# Mutating a nanobody against a Georhizobium thermonuclease

A tryptophan near the end of the target's chain marks this binding site, which spans loops and neighbouring helices. The target is a thermonuclease family protein from Georhizobium profundi, possibly a single domain of it, and the binder is a nanobody. Every complex here is a model, and every outcome is predicted rather than measured.

Target sequence: MITMLMTLPDCTGPNRAERGLTCLVDGDTGWESGRNWRYEGIDAPEISRPECEREKVLGHMATDRLRELMAGGYEIEWLDRSGRYGRELATIRLADGRDAGEVLIADGLAQRWPNEGNIWCGR

Starting nanobody: QVQLVESGGGLVQAGGSLRLSCAASGFTPYGFTAHWYRQAPGKEREWVAAIAGTGSYTHYADSVKGRFTISRDNAKNTVYLQMNSLKPEDTAVYYCNVLVIVSGTRLEDYWGQGTQVTVSS

Predicted complex (target, then binder):
Amino acid sequence: MITMLMTLPDCTGPNRAERGLTCLVDGDTGWESGRNWRYEGIDAPEISRPECEREKVLGHMATDRLRELMAGGYEIEWLDRSGRYGRELATIRLADGRDAGEVLIADGLAQRWPNEGNIWCGR
Amino acid sequence: QVQLVESGGGLVQAGGSLRLSCAASGFTPYGFTAHWYRQAPGKEREWVAAIAGTGSYTHYADSVKGRFTISRDNAKNTVYLQMNSLKPEDTAVYYCNVLVIVSGTRLEDYWGQGTQVTVSS
């Protein structure tokens, strides 16, 4: 039996708001219909500028896990607040009622924010 | 107290298979990821494979992709590395590494003592 998963793509290219993109940047950042969201209360490992190889691996795993969770159905819960950099704070409710960020934390793929900094590299 | 015990290493001919086990004790399995690393004599330790969550998410180094499979049995608190189509260059000490995120904010980093894998031609 072949099961097809409908998954969000990685974000590519500029002008994402004008293009109305829905895509993932990493495990705590993405776009929904041209709106740039930042997941409230969690901190995922860095993909673009990791401090070590383990952080890079875990960052990609976190992004892939979030993509899989969202493919099962989701709703963005906008908090009507923006962070320092203009990204809209949000959480993601999965079709089964779970908070996607709590699933990532339980899987060991995100830490709570605020936090004591980068934990992924054993410091 | 947390302990990681690796087993399953040994001598095998090229093309053969081995299954490594990493039995963890002393902690709850939730909120952790598991990794296999290896270190050949005179070389730096290199990452081999990772598994997260209840076992649904895995990643592999390019050098082992398609030949090695990481898995876990959460009821037994054990992580496995199935190694197929082994090559002499897979010869190394293999280390189990478990990362536990406590309360979502603090990391505890555990390592086993390693198990030798030797692949002969």

Numbering runs sequentially along each chain, not by an antibody scheme. Mutations are always in the binder, and each mutant is compared with the parent sequence, the best design so far.

## Tryptophan in place of Ala52, asparagine in place of Tyr57, tyrosine in place of Asn97

Ala52 grazes the target's Met61, Asp107 and Leu109. Tyr57 lies against the target's Asp64, Arg65 and Glu68, adding hydrogen bonds, while Asn97 hydrogen-bonds to the target's Arg54. How do these mutations affect affinity?

Predicted affinity falls sharply. The mutant has no reliable pose, so the cause is unclear.

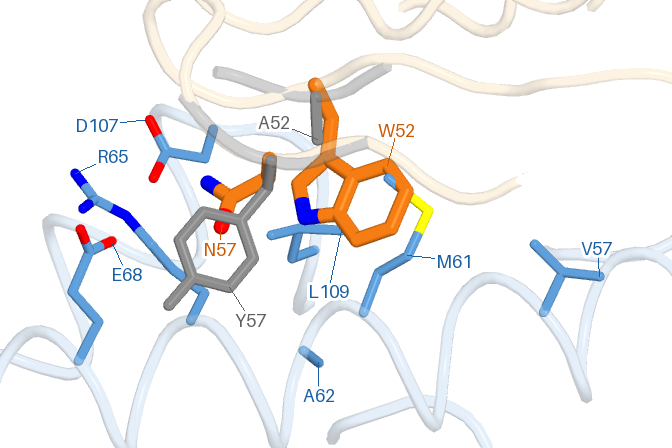
Tryptophan 52 and asparagine 57, laid onto the parent's pose near the target's Met61, Arg65 and Asp107, with old side chains gray, new ones orange and target residues blue. Here and below, any dashes link polar atoms that lie close in one sampled model; the text follows the consensus of the predictions, so the two can differ.

## Isoleucine in place of Val102

Val102, in CDR3, has no lasting contact with the target. Is this mutant better, worse or tied?

The prediction is roughly a tie, and the parent stays. Isoleucine makes no lasting contact either, so its extra carbon probably has nothing to pack against.

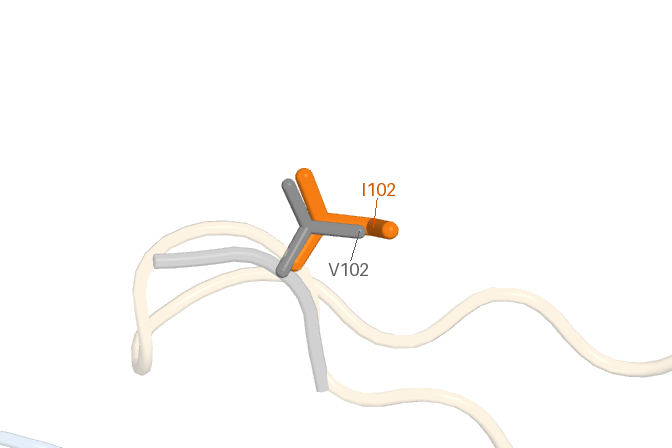
Isoleucine in place of Val102, with no target residue close enough to draw.

## Serine in place of Thr33, proline in place of Ala50, isoleucine in place of Tyr57

Thr33 rests on the target's Leu58 and Gly108, Ala50 on its Met61, and Tyr57 along its Asp64, Arg65 and Glu68. What's the verdict?

Unfavourable, with weaker predicted binding and no dependable pose. Proline might distort the strand leading into CDR2, but no single mutation can be blamed.

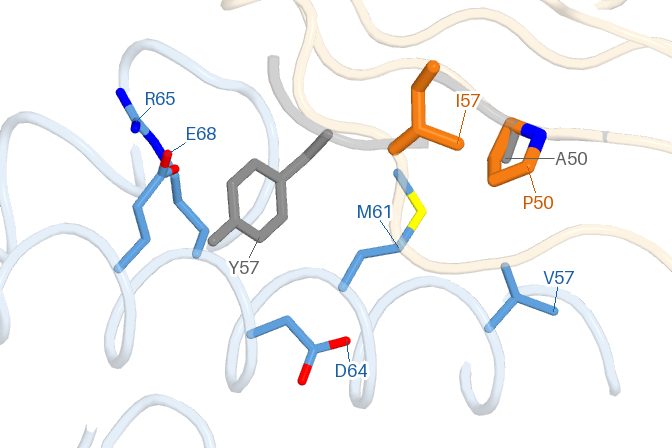
Isoleucine 57 and proline 50, laid onto the parent's pose beside the target's Val57, Met61 and Arg65.

## Arginine in place of Gly53

Gly53, in CDR2, forms a backbone-to-backbone hydrogen bond with the target's Asp107. What does arginine do to affinity?

Computed affinity decreases, and the model settles on no trustworthy pose. Such a close backbone approach may leave no room for a long side chain, even one opposite in charge to aspartate.

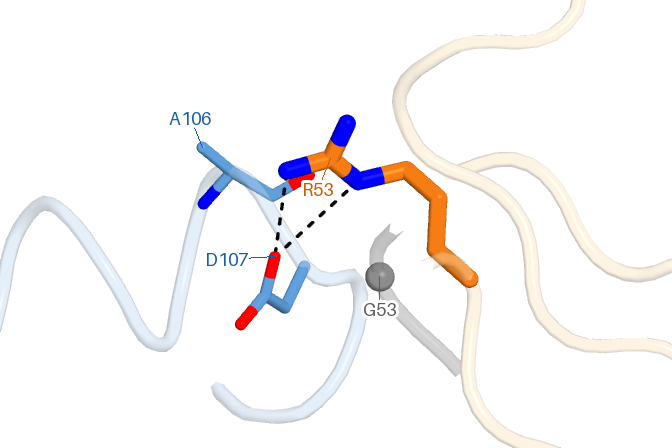
Arginine in place of Gly53, near the target's Ala106 and Asp107.

## Glycine in place of Ser103

Ser103, in CDR3, only brushes the target's Arg112. Does this mutant come out ahead, behind or level?

Ahead, by prediction, and it becomes the parent sequence. Glycine also just brushes Arg112, but the binder's Leu99 now packs against the target's Trp120, and Thr105 gains a backbone hydrogen bond to the target's Gln111. Glycine's flexibility may help the loop settle.

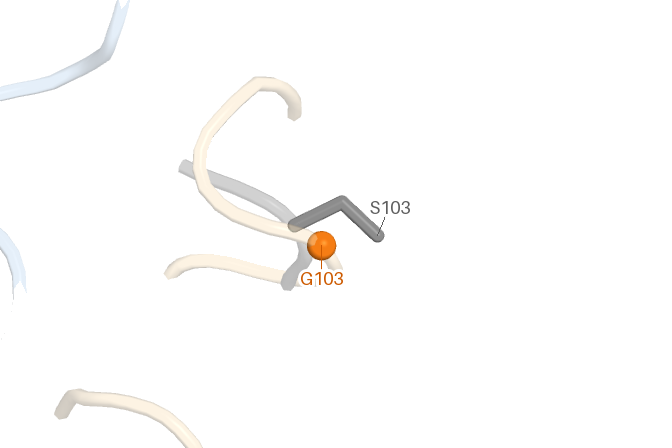
Glycine in place of Ser103, with no target residue close enough to draw.

## Serine in place of Thr54, isoleucine in place of Tyr57, valine in place of Thr105

Thr54 skims the target's Asp107, and Tyr57 now covers its Met61, Asp64 and Arg65. Thr105 contacts the target's Gln111, Arg112, Asn115 and Glu116. How does this set fare?

Very favourably: predicted binding improves greatly, making this the new parent. Ser54 makes a backbone hydrogen bond to Asp107, and Ile57 extends its packing to the target's Glu68. Val105 keeps only the Gln111 bond, and Asn97 loses its bond to the target's Arg54. A closer CDR2 fit may outweigh the losses, though the credit cannot be divided.

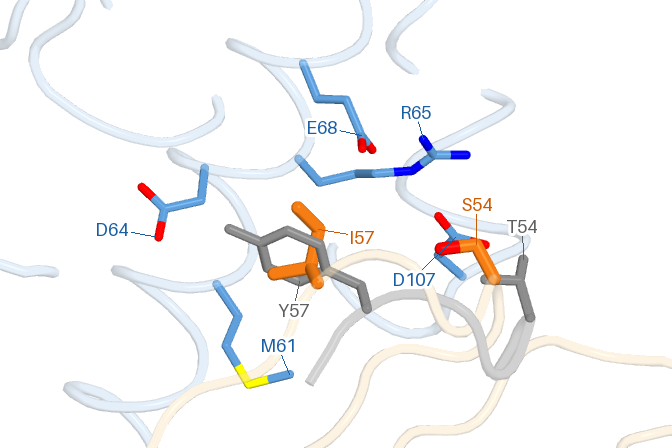
Isoleucine 57 and serine 54 with the target's Met61, Arg65, Glu68 and Asp107.

## Proline in place of Ile51, glutamate in place of Asp109

Ile51 lightly touches the target's Met61, and the binder's Asp109 forms a salt bridge with the target's Arg54. What happens to affinity?

Modelled affinity drops steeply. Glutamate keeps the bridge, but Thr33 loses the target's Leu58 and Leu109, and Ile57 loses the target's Arg65. Proline may disturb the backbone supporting CDR2, although neither mutation is tested alone.

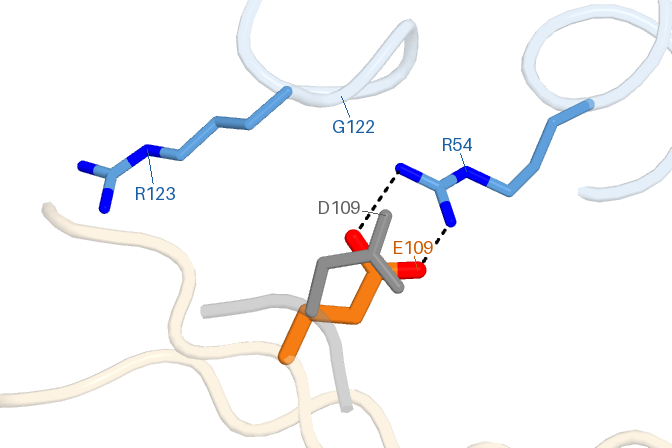
Glutamate in place of Asp109, near the target's Arg54, Gly122 and Arg123.

## Leucine in place of Ala52, serine in place of Gly55

Ala52 sits against the target's Leu109, while Gly55 has no persistent partner. Better, worse or a tie?

Better in the model, and both mutations enter the parent sequence. Leu52 reaches the target's Arg65 and Asp107 as well as Leu109. Ser55 hydrogen-bonds to the target's Glu68, taking over from Ser56. Fuller packing, the serine's bond or both could explain the gain.

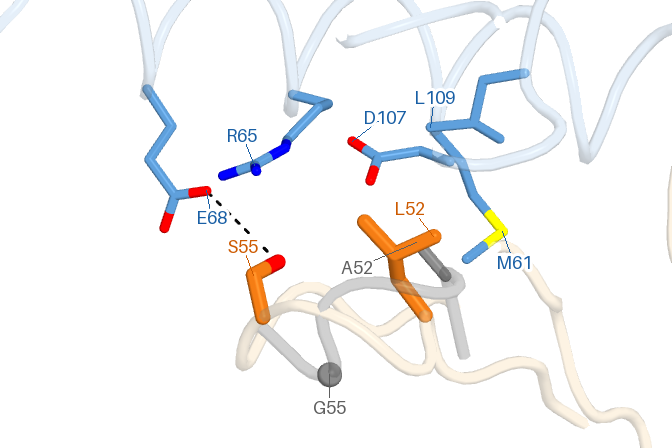
Leucine 52 and serine 55 among the target's Arg65, Glu68, Asp107 and Leu109.

## Asparagine in place of Leu52, asparagine in place of Ser56, histidine in place of Asn97

Leu52 nestles against the target's Arg65, Asp107 and Leu109. Ser56 grazes the target's Glu68, and Asn97 its Arg54. What's the verdict here?

Strongly unfavourable, with much weaker predicted binding. Asn52 hydrogen-bonds to Asp107 but gives up Arg65 and Leu109. Asn56 bonds to Glu68 as Ser55 lets go, and His97 adds little. The new polar contacts may not repay the lost packing.

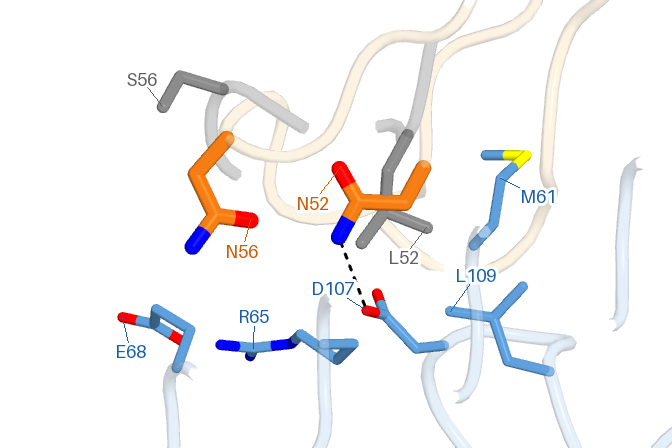
Asparagines 52 and 56 near the target's Arg65, Glu68, Asp107 and Leu109.

## Asparagine in place of Ile57

Ile57 spans the target's Met61, Asp64, Arg65 and Glu68. How does affinity respond?

Predicted affinity decreases greatly. Asparagine hydrogen-bonds to Glu68 but loses the packing, and Ser55 loses its own Glu68 bond. This lone mutation suggests that the helix, despite its charges, offers methionine and side-chain carbons that suit a nonpolar partner.

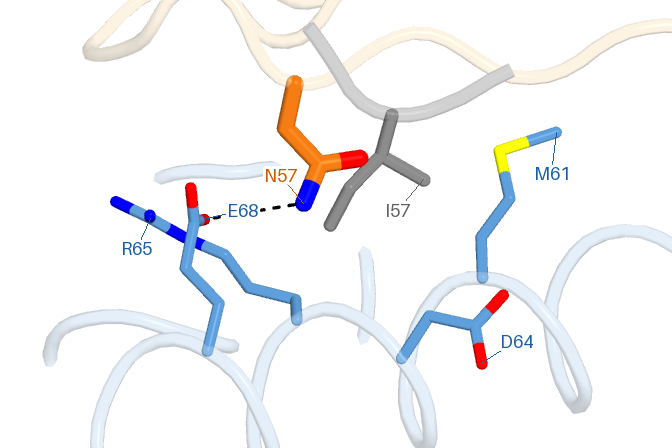
Asparagine in place of Ile57, beside the target's Met61, Asp64, Arg65 and Glu68.

## Aspartate in place of Ser54, valine in place of Asn97, leucine in place of Ile101

Ser54 hydrogen-bonds to the target's Asp107, Asn97 hardly reaches its Arg54, and Ile101 lies on its Gly108, Ile119 and Trp120. Is this a win, a loss or a tie?

About a tie, as computed, so the parent stays. Asp54 forms a salt bridge with the target's Arg65, Val97 makes no stable contact, and Leu101 shifts to the target's Ile105 and Gly108. Gains and losses may cancel.

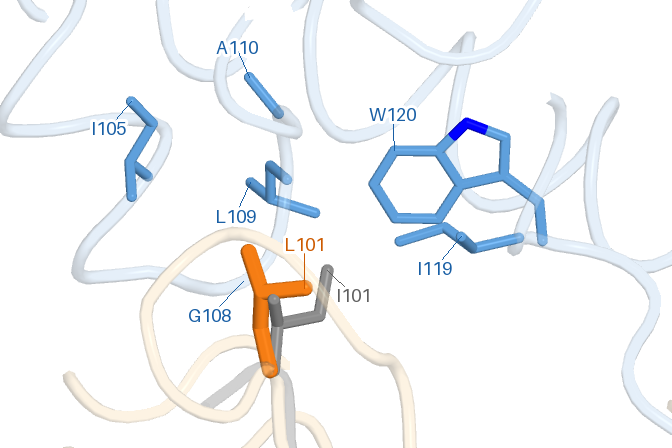
Leucine in place of Ile101, among the target's Ile105, Gly108, Ile119 and Trp120.

## Valine in place of Gly31, aspartate in place of Phe32, tyrosine in place of Ile57

Gly31 skims the target's Ala106, Asp107 and Gly108, and Phe32 brushes that same Asp107. Ile57 covers the target's helix from Met61 to Glu68. How do these mutations fare?

Very unfavourably, with far weaker expected binding. Both CDR1 positions lose touch with the target, and Tyr57 misses Met61. That lost packing may contribute, as may placing a negative charge near Asp107.

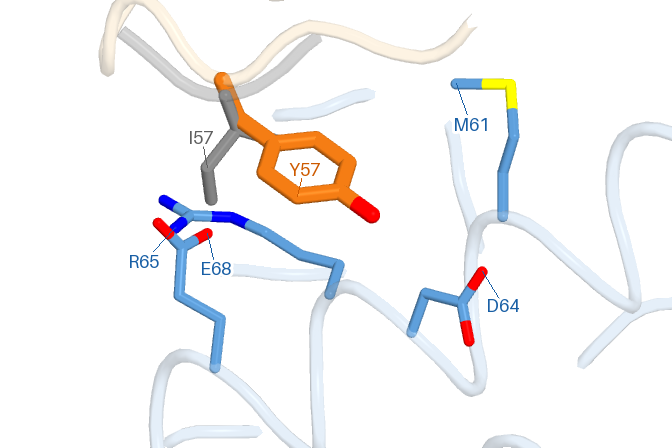
Tyrosine in place of Ile57, with the old binder laid onto the new pose by the target's Met61, Asp64, Arg65 and Glu68.

## Tyrosine in place of Leu52

Leu52 packs against the target's Arg65, Asp107 and Leu109. What is the effect on affinity?

Modelled affinity falls a long way. Tyrosine keeps those partners and adds a hydrogen bond to Asp107, but Ser54 and Ser55 lose their bonds to the target's Asp107 and Glu68. The larger ring probably displaces its neighbours in the loop.

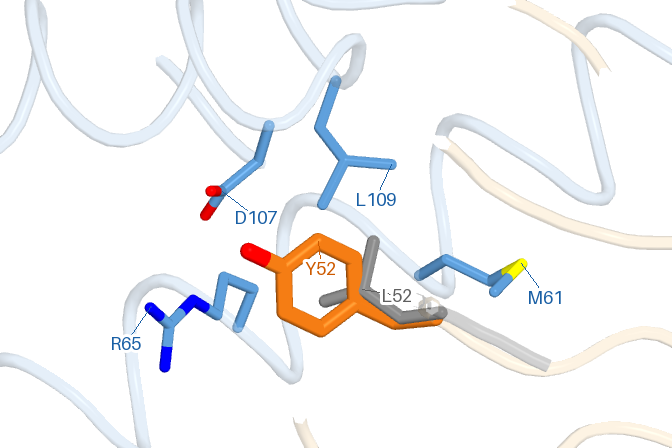
Tyrosine in place of Leu52, among the target's Met61, Arg65, Asp107 and Leu109.

## Proline in place of Gly31, isoleucine in place of Leu52, methionine in place of Leu107

Gly31 lightly meets the target's Ala106 to Gly108, and Leu52 contacts its Arg65, Asp107 and Leu109. The binder's Leu107 rests on the target's Ile119 and Trp120. Better, worse or level?

Worse, according to the prediction. Pro31 loses contact, while Ile52 and Met107 keep the old partners, Ile52 adding the target's Met61. Elsewhere, Ile57 loses Met61 and Leu99 loses the target's Arg54. These mixed shifts identify no clear cause.

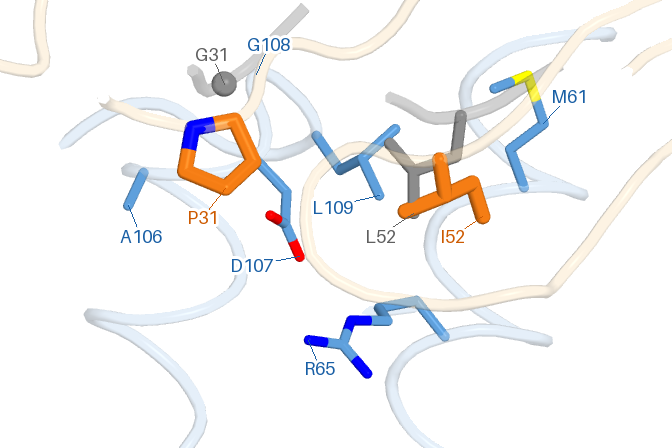
Isoleucine 52 and proline 31 near the target's Met61, Arg65, Ala106 and Asp107.

## Leucine in place of Phe32, glutamate in place of Ile51, asparagine in place of Gly104

Phe32 grazes the target's Asp107, and Ile51 its Met61. Gly104 pairs backbone to backbone with the target's Arg112. What's the verdict on this set?

Unfavourable: predicted binding weakens. Asn104 loses the backbone bond, and Ile57 slips off Met61. The turn may need glycine, though a charge at position 51 could also matter.

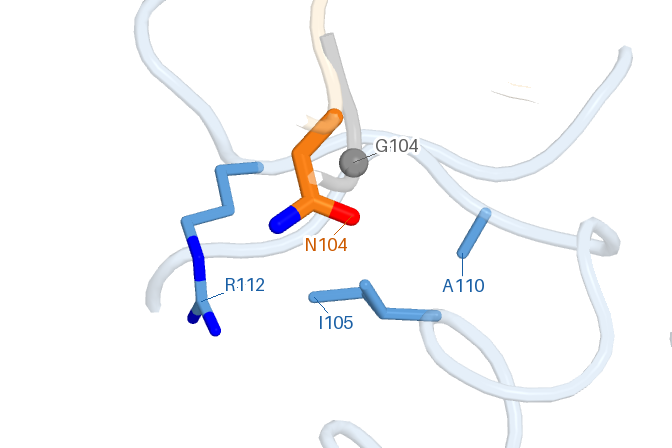
Asparagine in place of Gly104, near the target's Ile105, Ala110 and Arg112.

## The resulting design

The best design carries Leu52, Ser54, Ser55, Ile57, Gly103 and Val105. It is predicted to bind far better than the start, with a confidently modelled interface.

Final sequence: QVQLVESGGGLVQAGGSLRLSCAASGFTPYGFTAHWYRQAPGKEREWVAAILGSSSITHYADSVKGRFTISRDNAKNTVYLQMNSLKPEDTAVYYCNVLVIVGGVRLEDYWGQGTQVTVSS

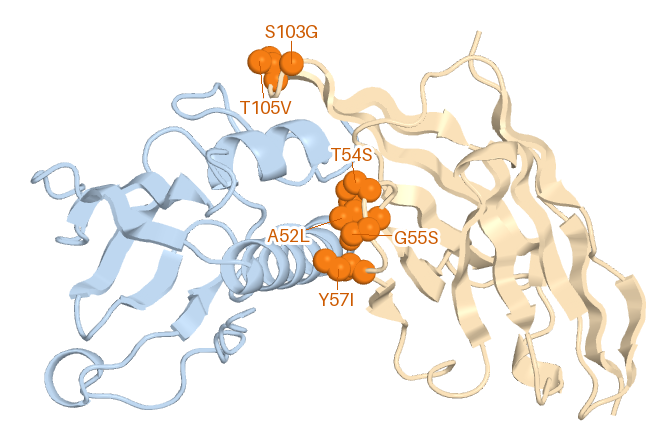
The whole final complex, with the target pale blue, the binder pale orange and side chains that differ from the start as orange spheres.

## What does this target want from a binder?

The predictions favor medium-sized nonpolar side chains in CDR2: Leu52 between the target's Arg65, Asp107 and Leu109, and Ile57 along the helix from Met61 to Glu68. Small hydrogen-bonding residues fit alongside, with Ser54 reaching the target's Asp107 and Ser55 its Glu68.

In CDR3, the favored design sets nonpolar Ile101 and Leu107 against the target's Ile119 and Trp120, and flexible Gly103 and Gly104 against its Arg112. Leu99 and acidic Asp109 meet the target's Arg54. The binder's Thr33, Trp47, Ala50 and His59 complete the packing on the target's helix.

The predictions argue against tyrosine at binder position 52, arginine at 53 and asparagine at 57. Prolines at 31, 50 and 51 are suspect, but appear only in combinations. Above all, the models discourage gaining a hydrogen bond at the cost of packing or of neighbouring bonds.